# Reshaping a minibinder for a carboxymuconolactone decarboxylase family protein

The starting design is a 90-residue minibinder that rests two helices against a carboxymuconolactone decarboxylase family protein from Enterobacterales.

The target, possibly one domain of the full protein: PALANALSALSIEVAKTSIDPALKHLIDIRVSQLNGCTFCLDMHSKESKIAGERELRLYHLAAWRESPLFSAREKAALAFTEALTQIGV

The starting binder: QDFLDALFAADDDDDDDDDEKGYLAQVIISAAAPILKVLFQLLDKELEEEFKKNPSSSLSRLAYRWKHKRLKTKLKSVIVLLALDILENV

In silico complex, binder last:
Amino acid sequence: PALANALSALSIEVAKTSIDPALKHLIDIRVSQLNGCTFCLDMHSKESKIAGERELRLYHLAAWRESPLFSAREKAALAFTEALTQIGV
Amino acid sequence: QDFLDALFAADDDDDDDDDEKGYLAQVIISAAAPILKVLFQLLDKELEEEFKKNPSSSLSRLAYRWKHKRLKTKLKSVIVLLALDILENV
């Protein structure tokens, strides 16, 4: 309960960051995939599509390293995401 | 051609900022690692104790597993986004 409340407060701080929404969605989806959370994946994928994300980019996300659909900045963010997500596994 | 350049820009001669951000990213990852390990251990412990309190049904166990998986996923996502914000702004 205390940890869940702290996570909600931190989510408010995430909303204040200057990171563009499209990149936030990609990161959320990739974390969901790596962690195997289908509820999370369903929610974030739907949010991303509502925000206008291309379906092909979502299909490629699991293999983002070889995909021509992501910018260098997006790939750097995804690499960072994977490094942090693998901690503690 | 510029498509190919955009795809692989990070593996070539980028500006000096990339070298410093790479180093800073490594520092952030090193600092976050022990914190995340402790937090994951605490979440795993909560799951174990919830199972002990309510061992009765497989549906109950699935519900607890899914709750903790959601919390772990949220924690990782929040940490990644906050750390990335720090990295991109200094």
């Amino acid at each position: 309960p205390a940890l869940a409340n702290a996570l909600s407060a931190l989510s408010i701080e995430v909303a204040k960051t200057s990171i563009d929404p499209a990149l936030k969605h990609l990161i959320d989806i990739r974390v969901s995939q790596l962690n195997g959370c289908t509820f999370c994946l369903d929610m974030h994928s739907k949010e991303s599509k509502i925000a206008g994300e291309r379906e092909l980019r979502l299909y490629h996300l699991a293999a983002w390293r070889e995909s021509p659909l992501f910018s260098a900045r997006e790939k750097a963010a995804l690499a960072f995401t994977e490094a942090l997500t693998q901690i503690g596994v | 051609q510029d498509f190919l350049d955009a795809l692989f820009a990070a593996d070539d001669d980028d500006d000096d900022d990339d070298d410093e951000k790479g180093y800073l990213a490594q520092v952030i990852i090193s600092a976050a690692a022990p914190i995340l390990k402790v937090l994951f251990q605490l979440l795993d412990k909560e799951l174990e104790e919830e199972f002990k309190k309510n061992p009765s049904s497989s549906l109950s166990r699935l519900a607890y597993r899914w709750k903790h998986k959601r919390l772990k996923t949220k924690l990782k996502s929040v940490i990644v986004l906050l750390a990335l914000d720090i990295l991109e702004n200094v």

The binder's third helix supplies most of the interface. Near one end, its Lys69, Thr73 and Lys76 meet the target around Asn35, Gly36 and Cys37. Further along, its Val78, Leu81 and Leu82 gather around target Val14, and its Leu84 sits among target Ile19, Ala77 and Phe80. The second helix lies alongside, covering target Phe80, Leu84 and Ile87 and reaching target Leu3.

Every structure and change in binding here is computed from a model of the interface, not measured. Each candidate is built on, and compared with, the best design so far, called the baseline.

## p.Leu4Tyr and p.Ala6Asp

Together, p.Leu4Tyr and p.Ala6Asp give a predicted gain. Both lie in the binder's first helix. Leu4 has no lasting contact with the target, whereas tyrosine reaches target Arg73, Ala76 and Ala77. Ala6 only grazes target Ala72, and aspartate finds no steady partner. The ring's extra reach is the likelier cause, though neither swap is tested alone. Both enter the baseline.

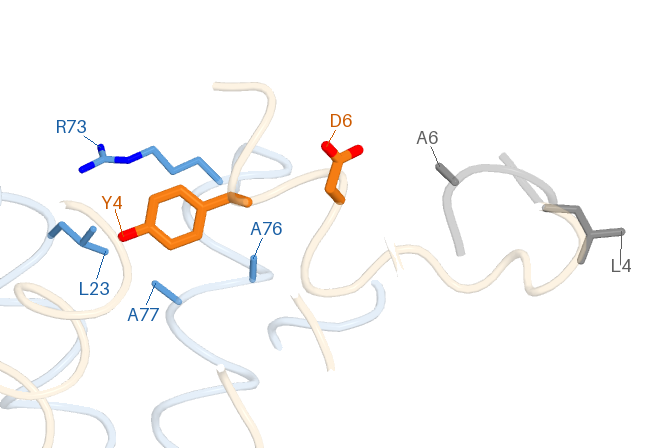
The p.Leu4Tyr and p.Ala6Asp swaps, with the old binder laid onto the new pose, old side chains in gray, new ones in orange, and target Leu23, Arg73, Ala76 and Ala77 in blue. These views use one predicted model apiece and draw its polar contacts as dashes; the discussion ignores those that don't recur across predictions.

## p.Val80Ala

With p.Val80Ala, the modelled interface improves. Valine, on the third helix, touches target Ile27, Thr81 and Leu84, while alanine keeps only Thr81. Nearby, binder Asp85 gains a hydrogen bond to target Ser18. A smaller side chain may let the helix settle more comfortably, even though it touches less itself. Ala80 is carried forward.

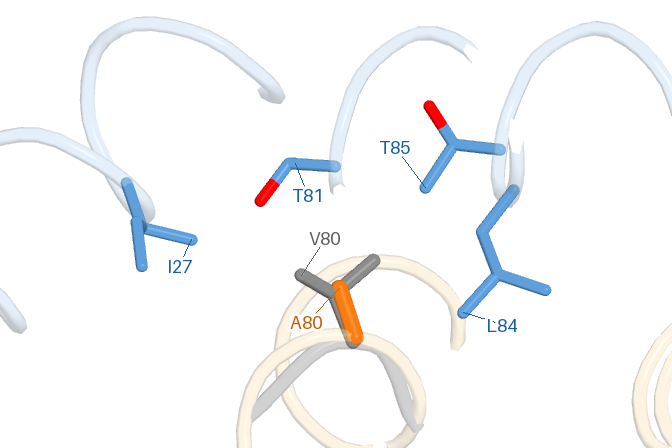
The p.Val80Ala swap beside target Ile27, Thr81, Leu84 and Thr85.

## p.Lys74Arg and p.Asp85Ile

Combining p.Lys74Arg with p.Asp85Ile brings a large predicted loss. Arginine stays against target Leu7 but hydrogen-bonds to target Ser8 instead of Ser11. Isoleucine keeps aspartate's target neighbours, Thr17 and Ile19, but its hydrocarbon side chain cannot hydrogen-bond to Ser18 between them. Losing that polar attachment plausibly hurts, although either swap could contribute. Neither is kept.

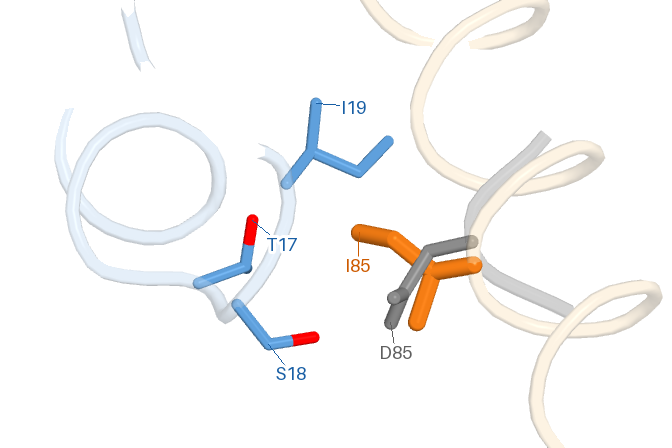
The p.Asp85Ile swap next to target Thr17, Ser18 and Ile19.

## p.Lys76Phe

The p.Lys76Phe candidate is predicted to bind worse. Lysine lies along target Val31, Thr85 and Val89 and hydrogen-bonds to target Asn35. Phenylalanine retains Val31 and Thr85 and reaches target Gly88, but gives up Asn35 and Val89. The site seems to suit a flexible carbon chain with a polar tip, and lysine stays.

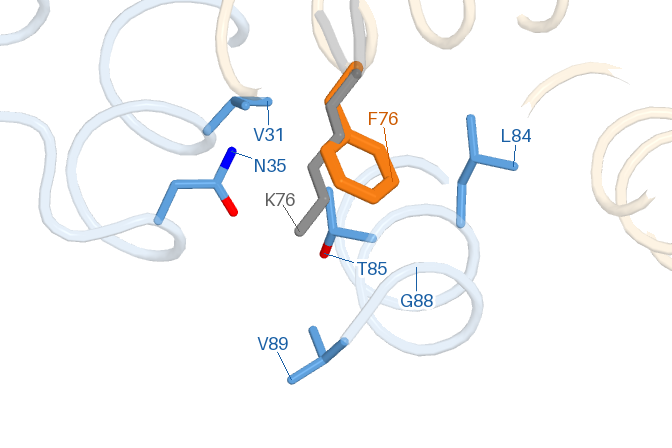
The p.Lys76Phe swap among target Val31, Asn35, Thr85, Gly88 and Val89.

## p.Leu84Glu

The swap p.Leu84Glu is predicted to be highly damaging. Binder Leu84 occupies a hydrophobic patch formed by target Ile19, Ala77 and Phe80. Glutamate keeps only Ala77 and forms a salt bridge with target Arg73. That pairing apparently cannot repay the lost packing and the cost of bringing a charge into oily surroundings. The baseline stands.

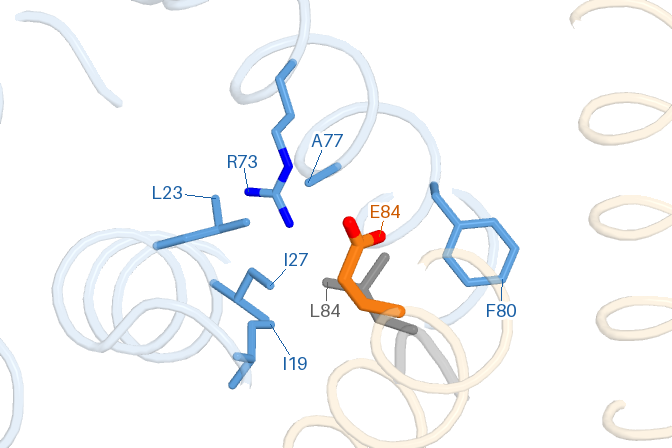
The p.Leu84Glu swap with target Ile19, Arg73, Ala77 and Phe80.

## p.Ala80Ser

The swap p.Ala80Ser is predicted to be tolerated, with essentially no change. Serine touches target Thr81 just as alanine does, and binder Trp66 picks up target Phe39. This fits the idea that small size is what counts here. With no clear benefit from the hydroxyl, the baseline keeps alanine.

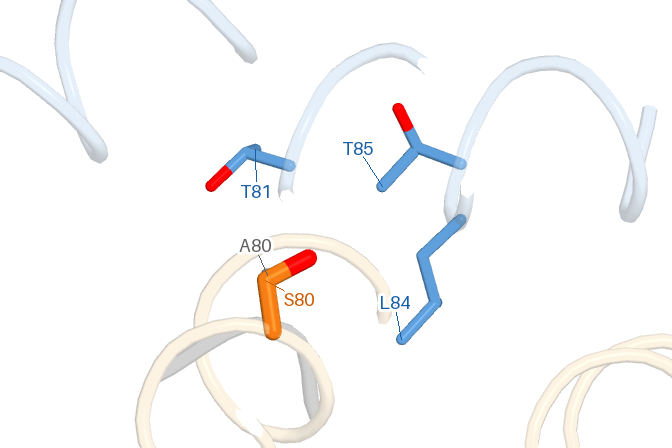
The p.Ala80Ser swap facing target Thr81, Leu84 and Thr85.

## p.Ile29Glu

A predicted loss follows from p.Ile29Glu. From the second helix, isoleucine covers target Phe80, Ala83 and Leu84. Glutamate holds the latter two but loses the aromatic ring. A carboxylate is probably a poor match for this nonpolar surface, and the swap is dropped.

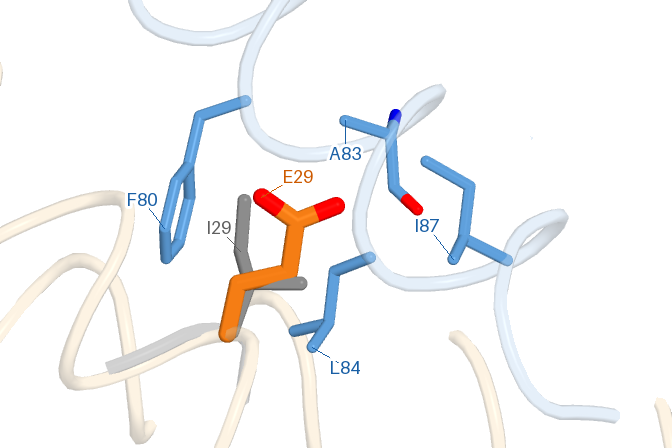
The p.Ile29Glu swap near target Phe80, Ala83, Leu84 and Ile87.

## p.Leu82Lys and p.Leu84Thr

With p.Leu82Lys and p.Leu84Thr, the modelled interface deteriorates sharply. Lysine keeps target Val14 and bonds to the backbone of target Lys16, but leaves target Leu10 and Glu13. Threonine touches target Ile27 in place of the Ile19, Ala77 and Phe80 patch. Binder Ser77 also loses its hydrogen bond to target Asp28. Removing both leucines probably loosens the helix, though their shares cannot be separated. Both leucines stay.

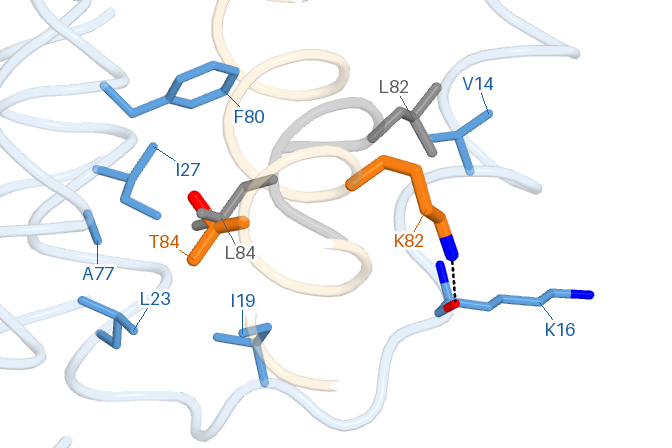
The p.Leu82Lys and p.Leu84Thr swaps with target Val14, Lys16, Ile19, Ile27, Ala77 and Phe80.

## p.Leu81Trp

The p.Leu81Trp candidate is predicted to bind far worse. Leucine fits among target Val14, Lys24 and Ile27. Tryptophan keeps these and adds target Thr17 and Ile19, but contacts vanish elsewhere, including binder Thr73 against target Asn35 and binder Leu82 against target Glu13. The bulky ring may nudge the binder out of position, so the extra local contact is misleading. Leucine is retained.

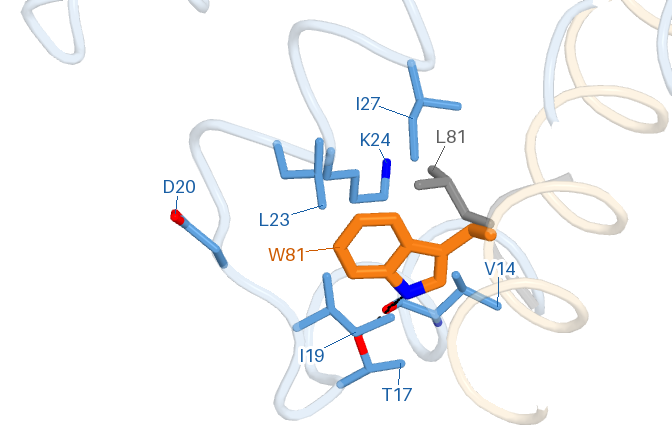
The p.Leu81Trp swap among target Val14, Thr17, Ile19, Lys24 and Ile27.

## p.Thr73Asp and p.Leu82Ile

Pairing p.Thr73Asp with p.Leu82Ile produces a large predicted loss. Threonine nestles among target Val31, Ser32, Asn35, Cys37 and Cys40, hydrogen-bonding to Asn35. Aspartate bonds to Ser32 instead and loses Val31 and Asn35. Isoleucine keeps target Leu10 and Val14 but not Glu13. A charge in threonine's snug site may be costly, but this pair cannot establish that. Both swaps are discarded.

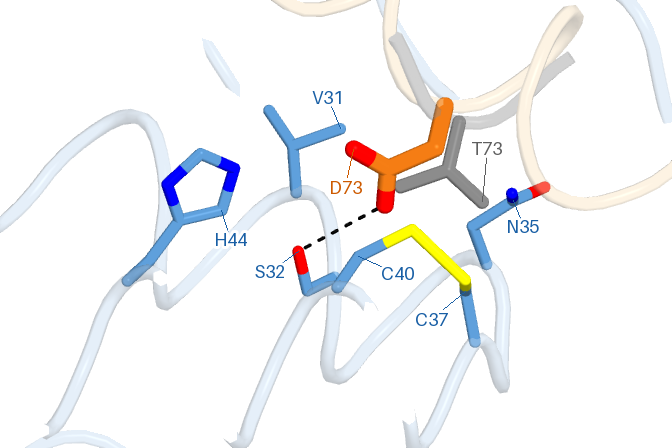
The p.Thr73Asp swap with target Val31, Ser32, Asn35, Cys37 and Cys40.

## p.Glu46Leu

On its own, p.Glu46Leu is predicted to be severely damaging. In the baseline, this second-helix glutamate rests against target Leu3 and hydrogen-bonds to its backbone. Leucine makes no stable contact. Backbone NH groups at the start of a helix are natural partners for a carboxylate, which may explain why a hydrophobic replacement fares so poorly. Glu46 remains.

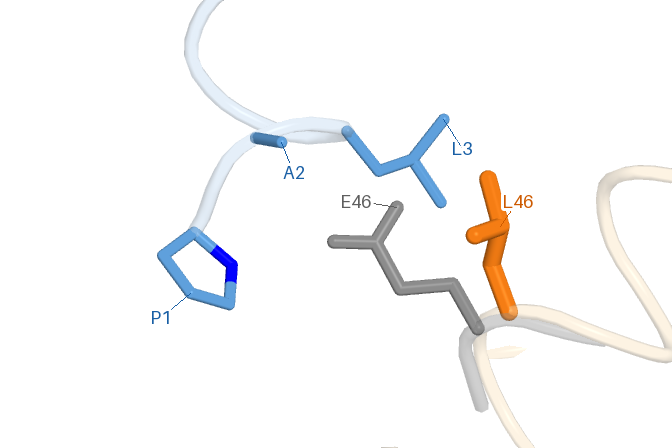
The p.Glu46Leu swap beside target Pro1, Ala2 and Leu3.

## p.Ile29Val and p.Glu46Met

The candidate carrying p.Ile29Val and p.Glu46Met is predicted to bind much worse. Valine preserves the contacts with target Phe80, Ala83 and Leu84 and adds Ile87. Methionine still touches target Leu3 but lacks the backbone hydrogen bond. Given the leucine result at binder position 46, that missing bond is the stronger suspect, although valine is not cleared. The baseline is unchanged.

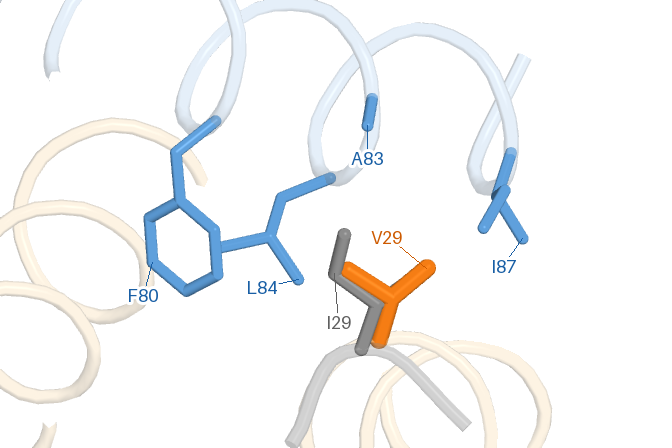
The p.Ile29Val swap against target Phe80, Ala83, Leu84 and Ile87.

## p.Asp85Leu

The modelled interface deteriorates with p.Asp85Leu. Like isoleucine earlier, leucine stays against target Thr17 and Ile19 but forfeits hydrogen bonding to the side chain and backbone of target Ser18. Both results suggest that this target loop prefers a partner able to accept hydrogen bonds. Aspartate keeps its place.

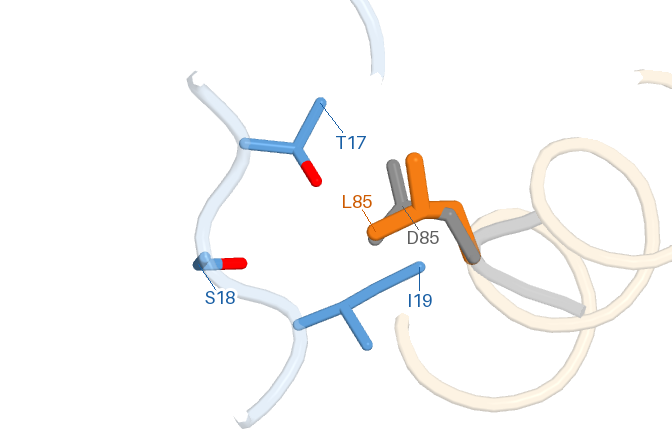
The p.Asp85Leu swap alongside target Thr17, Ser18 and Ile19.

## p.Ile29Lys and p.Lys69Ala

Making p.Ile29Lys and p.Lys69Ala together leads to a large predicted loss. The new Lys29 touches target Phe80 but no longer Ala83 or Leu84. Ala69 loses lysine's bond to the backbone of target Gly36 and merely brushes target Asn35 and Cys37. Each helix gives something up, so either swap could be responsible. Neither goes forward.

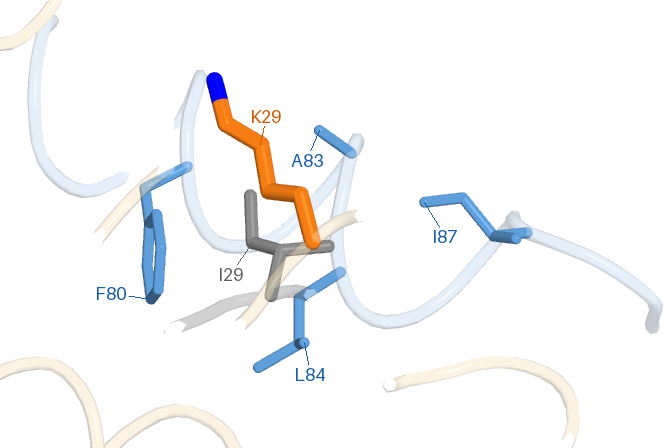
The p.Ile29Lys swap near target Phe80, Ala83, Leu84 and Ile87.

## p.Leu84Ala

With p.Leu84Ala, the design is predicted to bind far worse. The model cannot place this candidate reliably, so there are no new contacts to interpret. Presumably a methyl group is too short to replace leucine against target Ile19, Ala77 and Phe80. The baseline keeps its Leu84.

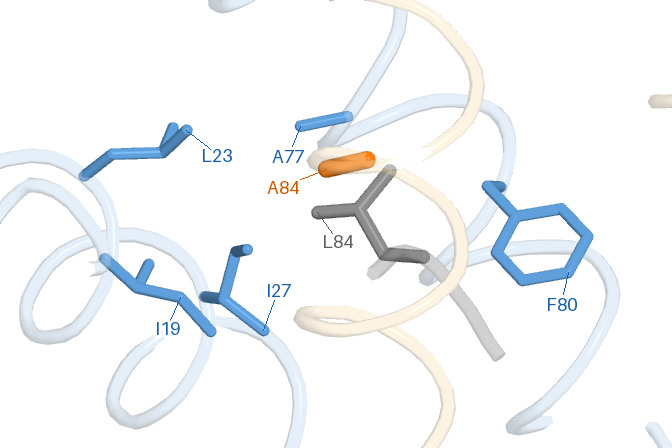
The p.Leu84Ala swap with target Ile19, Leu23, Ile27, Ala77 and Phe80.

## p.Ala33Arg

The swap p.Ala33Arg is predicted to be advantageous. Alanine, on the second helix, only skims target Leu84 and Gly88. Arginine stretches along target Leu84 and Ile87 and hydrogen-bonds to the backbone of target Ala83 and Gln86. Binder Leu36, Lys37 and Phe40 also gain contact with target Ile87. Arginine's length and positive tip probably suit the carbonyls exposed where this target helix ends. Arg33 joins the baseline.

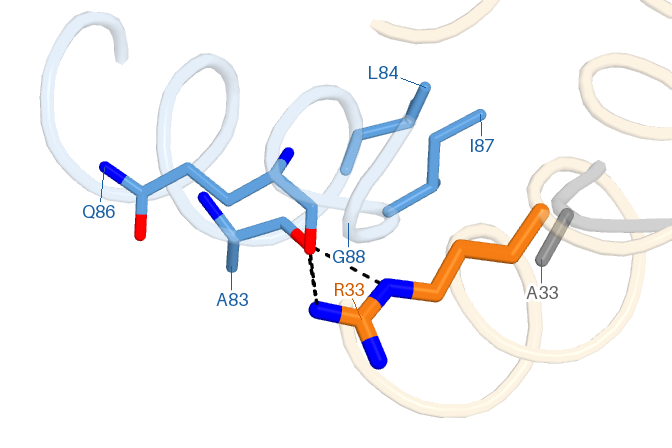
The p.Ala33Arg swap beside target Ala83, Leu84, Gln86, Ile87 and Gly88.

## p.Glu88Met

Predicted binding is about the same with p.Glu88Met. Glutamate's salt bridge to target Arg73 disappears, and methionine makes only glancing contact with target Ile19 and Arg73. Binder Asp85 also loses its bond to the side chain of target Ser18. The salt bridge may be worth little because water competes for charges at an interface's edge. The baseline retains glutamate.

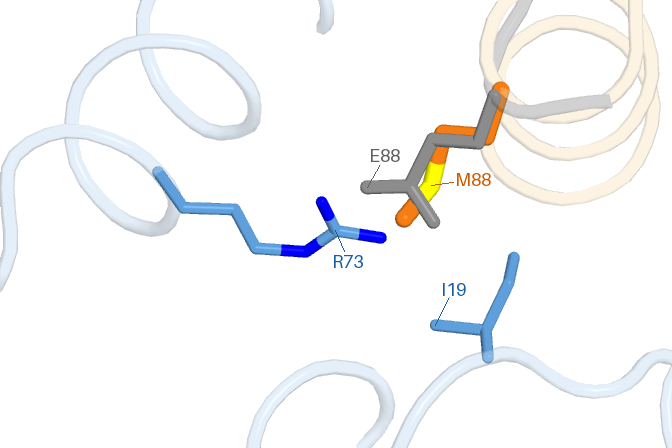
The p.Glu88Met swap near target Ile19 and Arg73.

## p.Ile29Pro

For p.Ile29Pro, the result is a predicted loss. Proline touches target Phe80, Ala83 and Leu84 as isoleucine does, so its own contacts do not explain the outcome. However, proline lacks the backbone NH that a helix relies on, and binder Ala25, a turn earlier, loses target Phe80. Local distortion is a reasonable guess. Isoleucine stays.

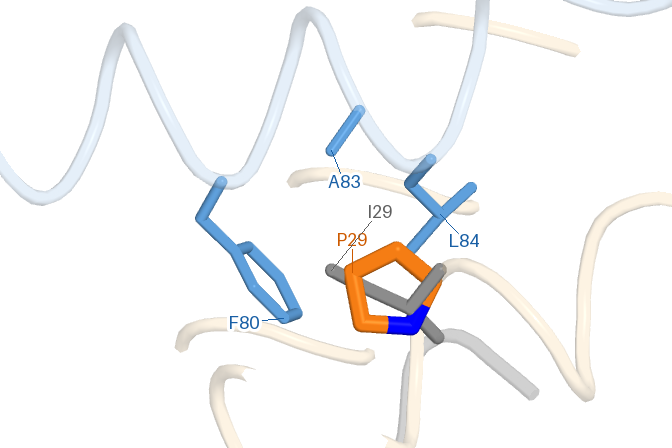
The p.Ile29Pro swap against target Phe80, Ala83 and Leu84.

## p.Phe40Gln and p.Glu46Arg

The combination of p.Phe40Gln and p.Glu46Arg is predicted to bind worse. Phenylalanine leans on target Ile87 and Val89, whereas glutamine has no consistent partner. Arginine hardly meets target Ala2 and Leu3, losing glutamate's hydrogen bonds to their backbone, as might be expected when a donor replaces an acceptor. Either change could matter, and neither is adopted.

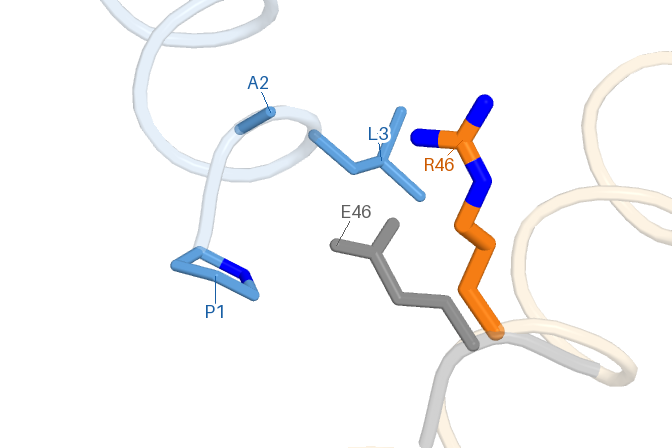
The p.Glu46Arg swap beside target Pro1, Ala2 and Leu3.

## The resulting design

The best design overall carries p.Leu4Tyr, p.Ala6Asp, p.Ala33Arg and p.Val80Ala. It is predicted to bind far better than the start, and its interface is modelled with confidence. Neither Tyr4 nor Asp6 is among the binder's final contacts, so their lasting role is uncertain.

Its sequence: QDFYDDLFAADDDDDDDDDEKGYLAQVIISAARPILKVLFQLLDKELEEEFKKNPSSSLSRLAYRWKHKRLKTKLKSVIALLALDILENV

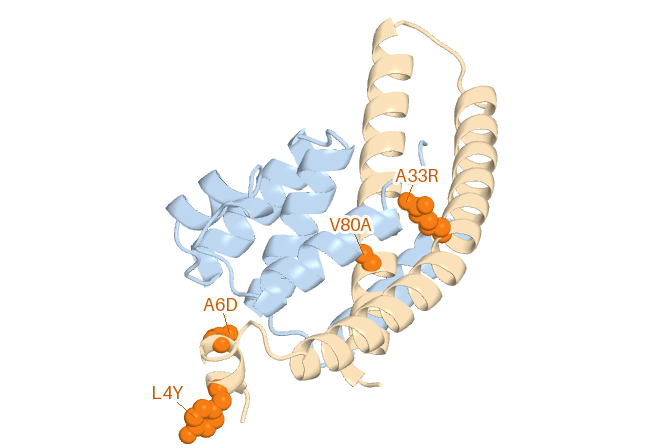
The whole final complex, with the target in pale blue, the binder in pale orange and the side chains that differ from the start as orange spheres.

## What this target wants from a binder

The predictions favor a hydrophobic centre with carefully sized side chains. On the binder's third helix, that means leucine at 84 for target Ile19, Ala77 and Phe80, leucine rather than tryptophan at 81, and a small residue, alanine or serine, at 80. On the second helix, isoleucine at 29 suits the surface around target Phe80 and Leu84.

Around that centre, they favor polar side chains that reach the target's backbone: binder Glu46 at target Ala2 and Leu3, binder Arg33 at target Ala83 and Gln86, and binder Asp85 at target Ser18. Binder Lys76 adds a polar link to target Asn35. The binder's Phe40, Lys69, Thr73 and Leu82 also look worth keeping, though the evidence comes only from paired swaps, while its Glu88 salt bridge appears dispensable.

The modelled results argue against charging or shrinking binder position 84, putting glutamate or proline at 29, crowding 80 or 81, and trading the hydrogen bonds at 46, 76 or 85 for hydrophobic side chains.